User: The target is the DNA uptake protein ComE-like DNA-binding protein from Halomonas.

Target sequence: MASQARDCIDLNSASVERLDELPHVGPARAEDIVRGRPWASPDELTRIGGIGSGRFEDIQESGLLCR

Starting nanobody, numbered sequentially: QVQLQESGGGLVQPGGSLRLSCIASGRTSSTDFVGWFRQVPGKERTFVSGIKWDDGDTYYVNSVKGRFTISRDRAKNTVYLQMNSLKPEDTAVYYCAARYGPTLDRYWGQGTQVTVSS

Predicted starting complex, target first:
């Protein structure tokens, strides 16, 4: 059975709209995430312009990302 | 620096299977992922699957999980994509891609057509 709608945000599959829900991620950064797939771990997001370690920590602490 | 040679595309019926191969050569020491993207006419290439070069961890877009399996043969520097239970929506040009870890730049193969049609 496929997963249902209350799933966490998966960096490798989520839509731009779902990615936009992450802290510090608007439409442009969401598109950067899609273009940079695949992501091995969330900390690789610090390689996107404008996401430094502090903003990454906010994203991580949001609890929105899968696992 | 990295050269990619792809093979294995073709025409299959829905429910059928294909296995794509991608041989990576040249300087691969800084490559962090090798994987597959696909493209339908008029749209951008989209991520399908990837394998992390150093530890072998695998990644899939949700639409192919359970149907596609990526693997590698380290001795041959070859990555495989086993595509089972193929659907018409899987029809696309499939590109092998290698990602250079320091910059996230990608190197692309030539593309191979996969057509799923009855």
């Amino acid at each position: 059975m496929a997963s249902q709608a209350r799933d966490c945000i998966d960096l490798n599959s989520a839509s731009v709209e779902r990615l936009d829900e992450l802290p510090h991620v608007g439409p442009a950064r969401a598109e950067d995430i899609v273009r940079g797939r695949p992501w091995a771990s969330p900390d690789e997001l610090t390689r996107i312009g404008g996401i430094g370690s502090g903003r990454f920590e906010d994203i991580q602490e949001s609890g929105l990302l899968c696992r | 620096q990295v050269q990619l040679q792809e093979s294995g595309g073709g025409l299959v019926q829905p429910g059928g299977s294909l296995r794509l191969s991608c041989i990576a050569s040249g300087r691969t020491s800084s490559t962090d992922f090798v994987g597959w993207f696909r493209q339908v006419p008029g749209k951008e290439r989209t991520f399908v699957s990837g394998i992390k070069w150093d530890d072998g961890d695998t990644y899939y877009v949700n639409s192919v999980k359970g149907r596609f399996t990526i693997s590698r043969d380290r001795a041959k520097n070859t990555v495989y994509l086993q595509m089972n239970s193929l659907k018409p929506e899987d029809t696309a040009v499939y590109y092998c891609a290698a990602r250079y870890g320091p910059t996230l730049d990608r190197y692309w193969g030539q593309g191979t057509q996969v057509t799923v049609s009855s």

All structures and binding effects here are computed, not measured. Does F33P with R99G and R106N undermine what the starting nanobody already does well?

Reply: Yes, it severely undermines predicted binding. The binder's Phe33 originally rests on target Pro38 and Ala40, its Arg99 forms a salt bridge with target Glu44, and both replaced arginines hydrogen-bond to the target's backbone. The variant cannot be placed reliably, and no single substitution can be blamed.

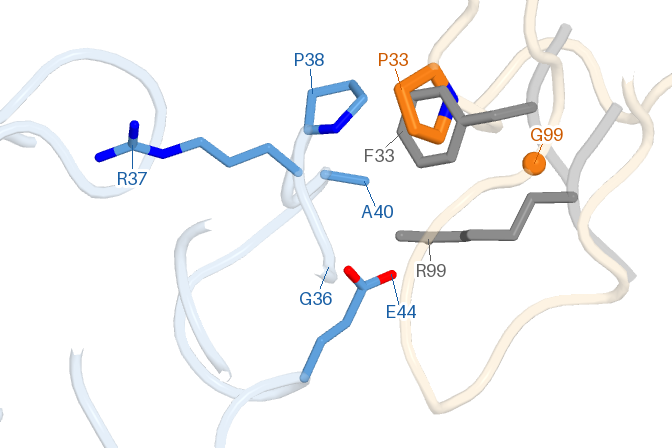
R99G and F33P near target Gly36, Pro38, Ala40 and Glu44, with old side chains gray, new ones orange and target residues blue. Dashes in these pictures mark polar contacts in a single prediction; the text follows the consensus of the predictions, so the two can differ.

User: Does F33R with Y59W and R99Q improve binding?

Reply: No, predicted binding is far worse, with no dependable pose. In the baseline, binder Tyr59 lies against target Pro38 and Ala40 and hydrogen-bonds to the Ala40 backbone. Tryptophan may fit poorly there, while glutamine lacks Arg99's charge and Arg33 brings a charge to a nonpolar contact.

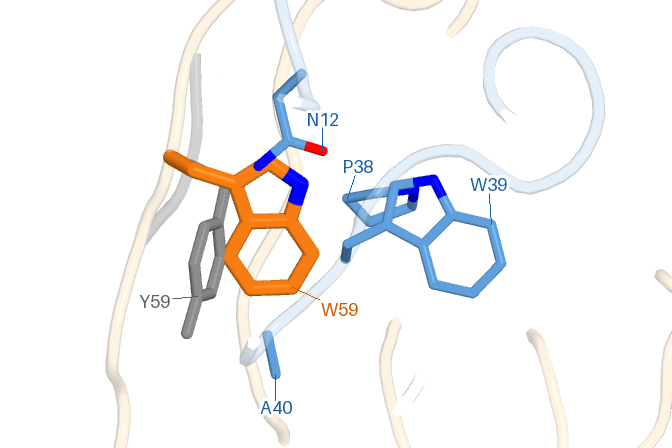
Y59W laid onto the baseline pose, beside target Asn12, Pro38, Trp39 and Ala40.

User: Rate Y59F with R106G as a modification.

Reply: Harmful to binding, the predictions suggest. The binder loses Tyr59's hydroxyl and Arg106's side chain, probably sacrificing hydrogen bonds to the target backbone at Ala40, Arg35 and Arg37. The new contacts are too uncertain to confirm that.

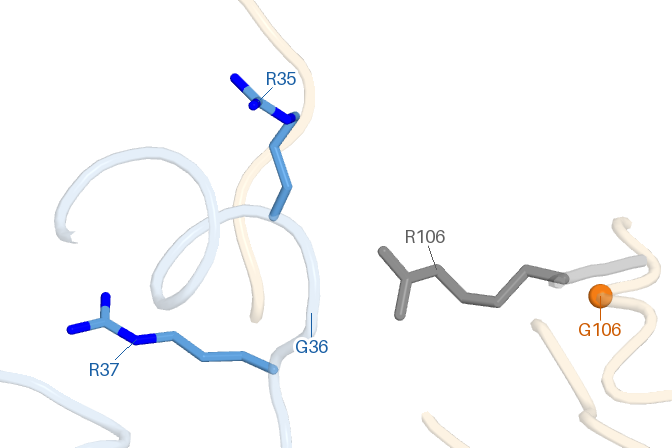
R106G overlaid on the baseline pose, near target Arg35, Gly36 and Arg37.

User: Is the variant with G101E and L104D an upgrade or a downgrade?

Reply: A large predicted downgrade. In the binder's CDR3 loop, the Gly101 backbone hydrogen-bonds to target Arg47, and Leu104 sits against target Trp39 and Arg47. Acids might seem suited to an arginine, but aspartate probably cannot replace leucine's nonpolar packing. No reliable arrangement emerges.

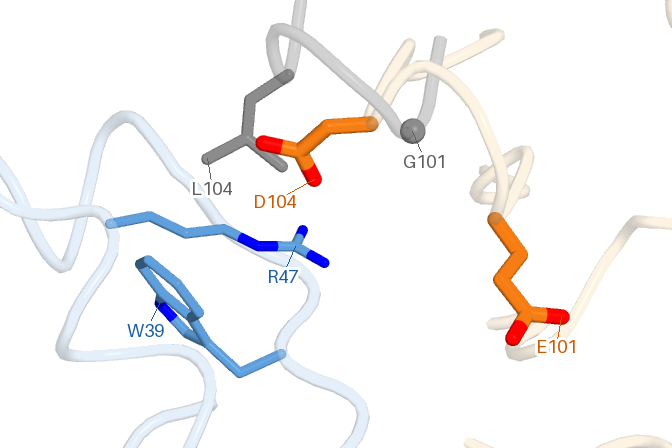
L104D and G101E beside target Trp39 and Arg47.

User: Is binding better after D32T and G101S, or not?

Reply: Not better. It is predicted to be much worse, and the pose is uncertain. Replacing binder Asp32 removes a like charge near target Glu44, which sounds helpful. However, binder Gly101 may need glycine's backbone freedom to reach target Arg47, or Asp32 may matter in another way.

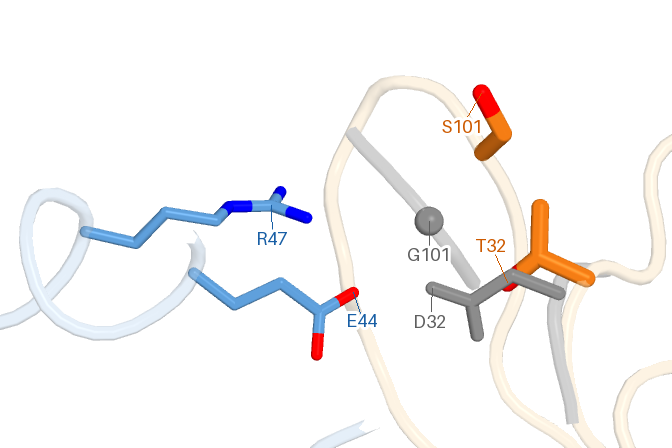
D32T and G101S superimposed on the baseline pose, with target Glu44 and Arg47.

User: Does F33M with L104W and R106W undermine the baseline's strengths?

Reply: Yes, modelled binding weakens, without a clear pose. Tryptophan may be too bulky where binder Leu104 meets target Trp39 and Arg47, and it offers fewer hydrogen-bond donors than binder Arg106. Methionine also replaces the ring resting on target Pro38.

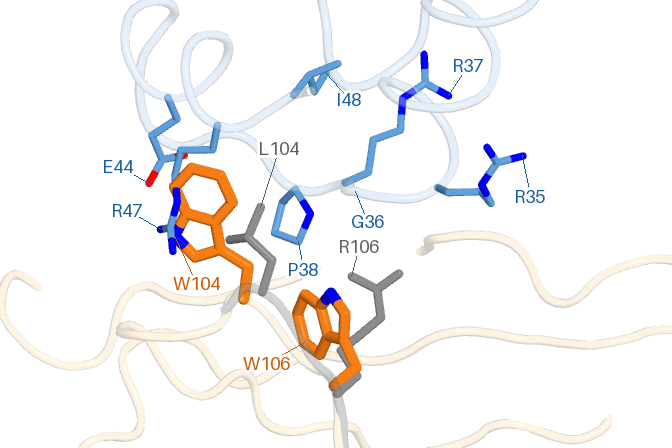
L104W and R106W laid onto the baseline pose, near target Arg35, Arg37, Glu44 and Arg47.

User: Does D32S with L104V improve binding?

Reply: No, it is expected to make binding much worse. Valine stays hydrophobic but is shorter than binder Leu104, so it may not reach target Trp39 and Arg47. With no trustworthy structure, the loss of binder Asp32 is also a possible cause.

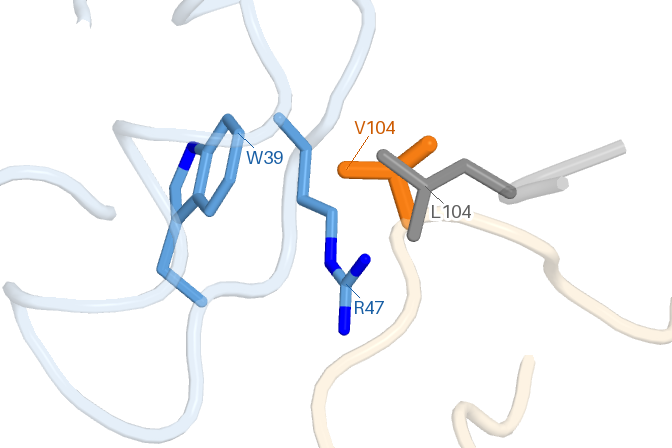
L104V next to target Trp39 and Arg47.

User: How would you rate F33V with Y59F and P102D?

Reply: Beneficial to predicted binding, and this variant becomes the baseline. Binder Val33 keeps the contact with target Pro38 but not Ala40. Phe59 trades tyrosine's packing and hydrogen bond for contact with target Asn12, and Asp102 lacks proline's backbone bond to target Arg47. Some contacts with target Ser13 and Gly36 disappear too, so the contacts do not explain the gain.

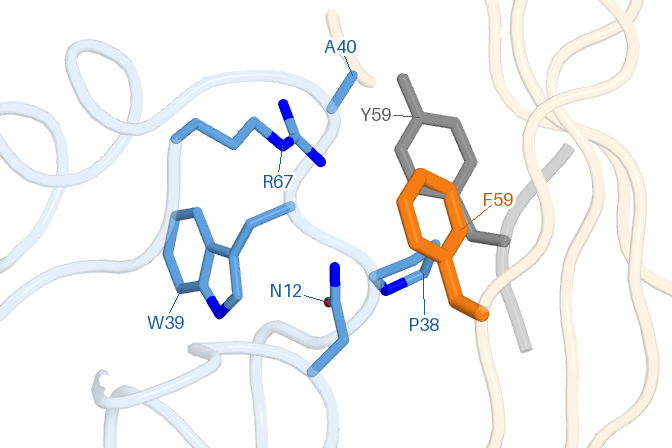
Y59F among target Asn12, Pro38, Trp39 and Ala40.

User: Is V33K with K52W an upgrade or a downgrade?

Reply: A steep downgrade in computed binding, with no settled pose. Binder Val33 touches target Pro38, and binder Lys52 hydrogen-bonds to the backbone of target Ala40. A charge at the nonpolar contact and a bulky ring at the polar one could each disrupt the fit.

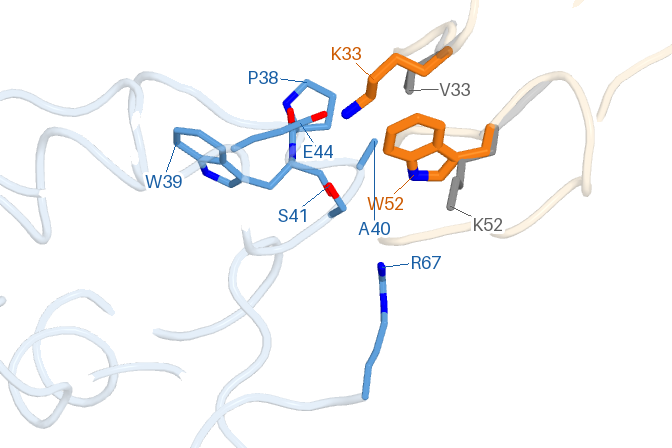
V33K and K52W overlaid on the baseline pose, near target Pro38, Trp39, Ala40 and Ser41.

User: Is binding better after T103K and D105Q, or not?

Reply: Better, yes, as predicted, and both carry forward. Binder position 103 only grazes target Arg47 before and after, while position 105 has no stable contact in either design. The backbone of binder Asp102 gains a hydrogen bond to target Arg47, so the substitutions may help indirectly by adjusting CDR3.

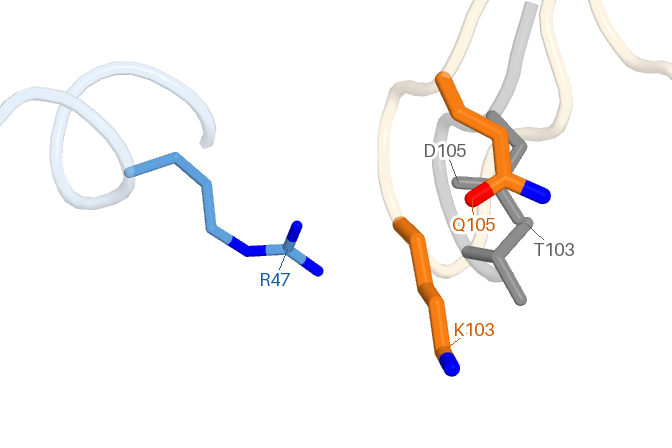
T103K and D105Q with target Arg47.

User: Does D57N with F59L and R99N undermine this new baseline?

Reply: Yes, predicted binding falls sharply and the placement becomes unreliable. Binder Asp57 has no lasting contact to lose, but Phe59 touches target Asn12, and Arg99 bonds to target Glu44 and the Pro38 backbone. Short, neutral asparagine is unlikely to do both of arginine's jobs.

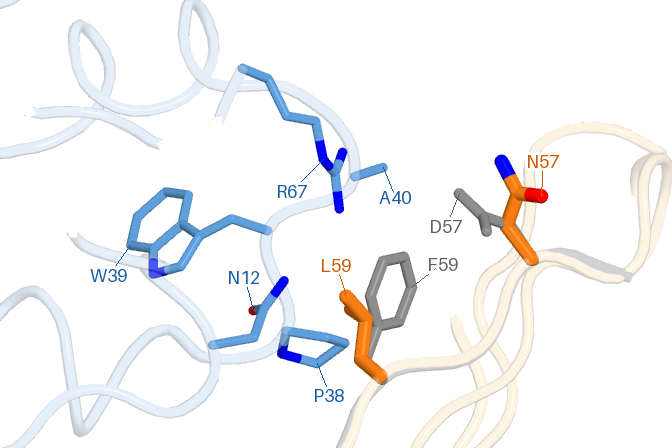
F59L and D57N laid onto the baseline pose, near target Asn12, Pro38, Trp39 and Ala40.

User: Does K52I with K103Y and L104Q improve binding?

Reply: No, modelled binding is far worse. Binder Ile52, like the lysine, only brushes target Ala40. Tyr103 gains packing against target Glu44 and Arg47, but Gln104 loses leucine's contacts with those same residues, and binder Asp102 loses its backbone bond. The new ring apparently cannot compensate.

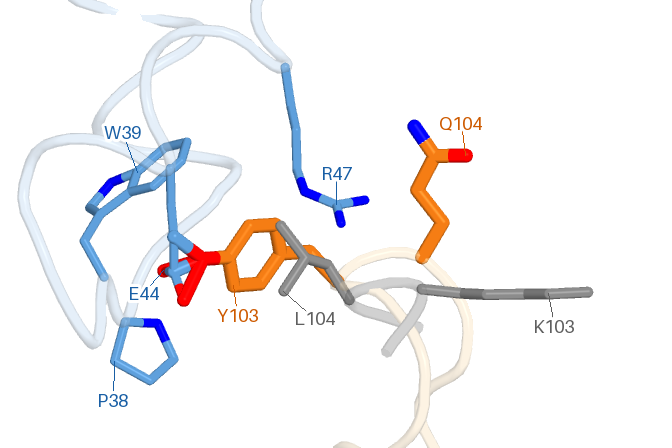
K103Y and L104Q near target Trp39, Glu44 and Arg47, with the old binder laid onto the new pose.

User: Rate R99L with K103R.

Reply: Very harmful, going by the predictions. Binder Leu99 touches target Pro38 but gives up arginine's hydrogen bond and salt bridge. Binder Arg103 takes over the bridge to target Glu44 and contacts Ala40, yet sits near the positive target Arg47. Supplying the charge from another position seems not to be equivalent.

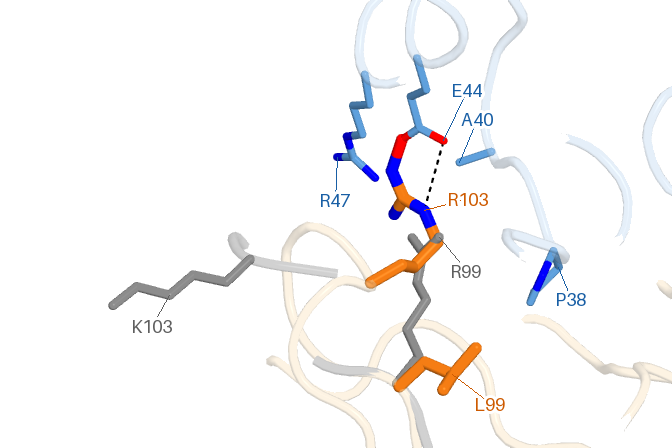
K103R and R99L near target Pro38, Ala40, Glu44 and Arg47, with the old binder superimposed on the new pose.

User: Is the variant with V33G, F59L and D102P an upgrade or a downgrade?

Reply: A major predicted downgrade, with no dependable structure. Glycine removes the binder side chain touching target Pro38, and leucine replaces the ring against target Asn12. Binder Pro102 bonds to target Arg47 in the starting design, as Asp102 does now, so lost packing is a plausible but unproven cause.

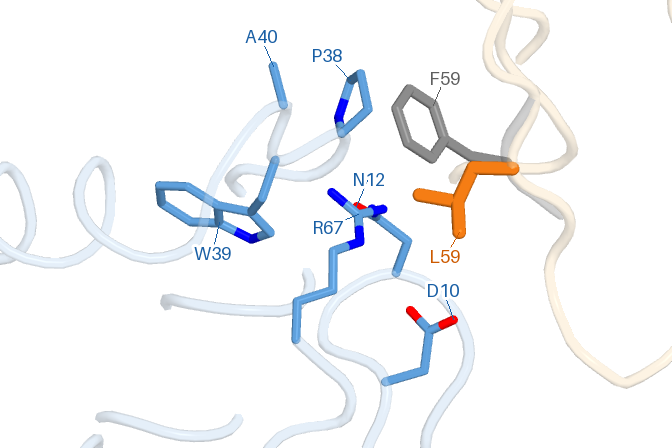
F59L overlaid on the baseline pose, beside target Asn12, Pro38, Trp39 and Ala40.

User: Is binding better after R99L and K103Y, or not?

Reply: No, it is predicted to be worse. Binder Tyr103 spreads over target Pro38, Trp39 and Ala40, but Leu99 again forfeits the bridge to target Glu44. Binder Phe59 and Asp102 also lose their respective contacts with target Asn12 and Arg47. The added packing appears not to repay these losses.

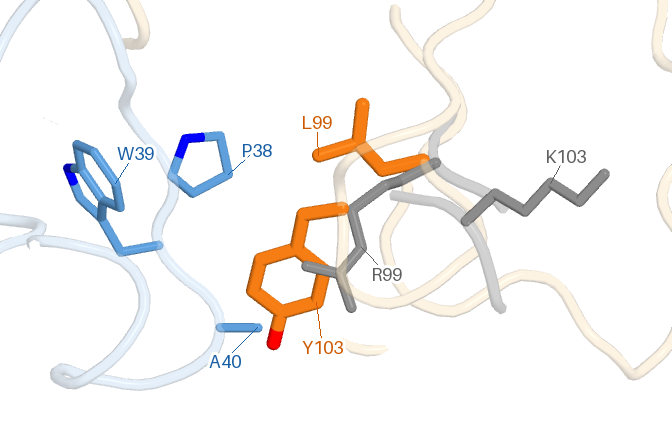
R99L and K103Y with target Pro38, Trp39 and Ala40, the old binder laid onto the new pose.

User: Does R99M with L104R undermine what the baseline does well?

Reply: Yes, computed binding is much weaker. Binder Met99 rests on target Pro38 without arginine's polar bonds. Binder Arg104 bridges to target Glu44, bonds to the Gly36 and Pro38 backbone, and lies against Trp39 and Arg47. Those contacts look favorable and do not explain the drop.

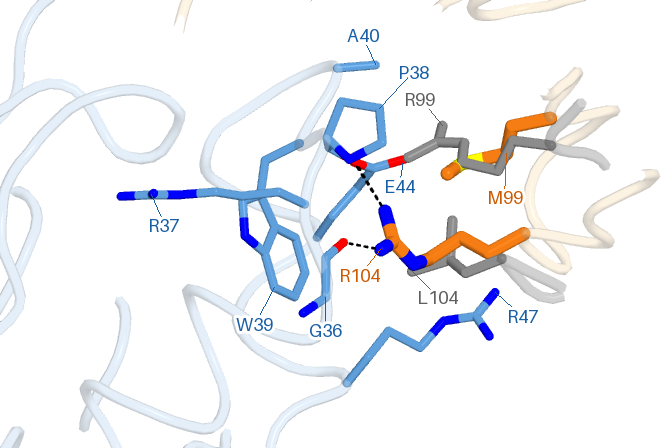
L104R and R99M among target Gly36, Pro38, Trp39, Glu44 and Arg47.

User: Does Y100D with R106G improve binding?

Reply: Yes, predicted binding improves, and both join the baseline. Binder position 100 has no stable contact either way. Arg106's bonds to target Arg35 and Arg37 give way to a backbone-to-backbone bond between Gly106 and target Arg35.

The pose also shifts. Binder Phe37 now meets target Asn12 and Pro38, and binder Thr46 meets target Ser13, while binder Phe47 leaves target Arg37 and Pro38, and binder Phe59 leaves target Asn12. Glycine may permit this reseating, but R106G also appears in an earlier losing variant, so any benefit probably depends on context.

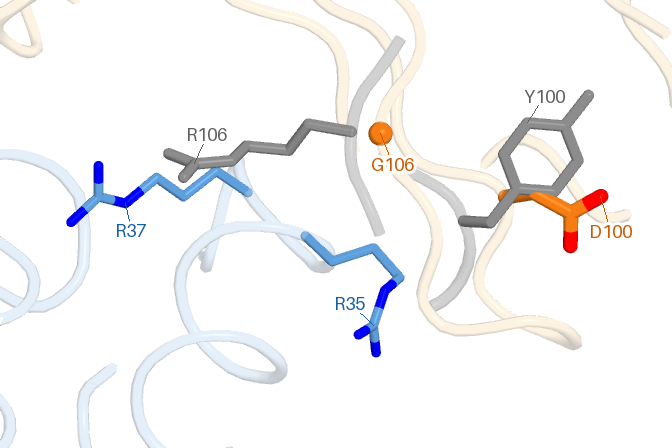
R106G and Y100D near target Arg35 and Arg37, with the old binder overlaid on the new pose.

User: Rate R99K with G101L.

Reply: Strongly harmful to predicted binding, leaving the pose unresolved. Binder Arg99 lies on target Pro38 and pairs with Glu44, and lysine keeps its charge but not its flat guanidinium group. Leucine may also distort the loop where binder Gly101 bonds to target Arg47.

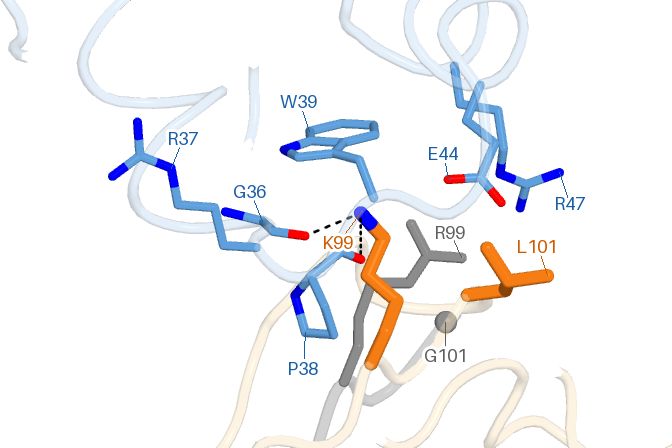
R99K and G101L near target Pro38, Trp39, Glu44 and Arg47.

User: Which design is best overall?

Reply: The one carrying F33V, Y59F, Y100D, P102D, T103K, D105Q and R106G. It is predicted to bind far better than the start, with a confidently modelled interface.

Its sequence: QVQLQESGGGLVQPGGSLRLSCIASGRTSSTDVVGWFRQVPGKERTFVSGIKWDDGDTFYVNSVKGRFTISRDRAKNTVYLQMNSLKPEDTAVYYCAARDGDKLQGYWGQGTQVTVSS

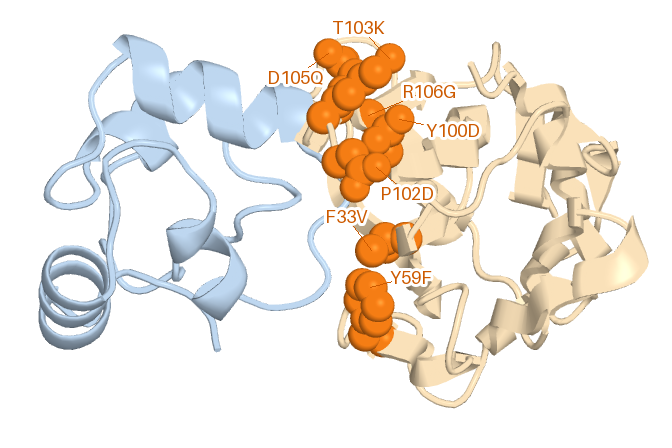
The whole final complex, with the target pale blue, the binder pale orange and side chains that differ from the start as orange spheres.

User: What does this target want from a binder?

Reply: The predictions favor packing over the target's Pro38, Trp39 and Ala40 loop, supplied by the binder's small hydrophobic Val33, aromatic Phe59 and long Lys52. Beside them, the binder's framework rings Phe37 and Phe47 cover target Asn12, and its Thr46 meets target Ser13.

In CDR3, they favor arginine at 99 to pair with target Glu44, glycine at 101 for a backbone bond to target Arg47, and leucine at 104 against target Trp39 and Arg47. Binder Asp32 adds a salt bridge to target Arg47, while binder Gln105 and Gly106 engage target Arg35.

They argue against replacing binder Asp32, Arg99, Gly101 or Leu104, moving the Glu44 salt bridge to another binder position, or putting proline, glycine or a positive charge at 33. Every such variant fares worse, although each carries several substitutions, so these preferences are inferred from combinations.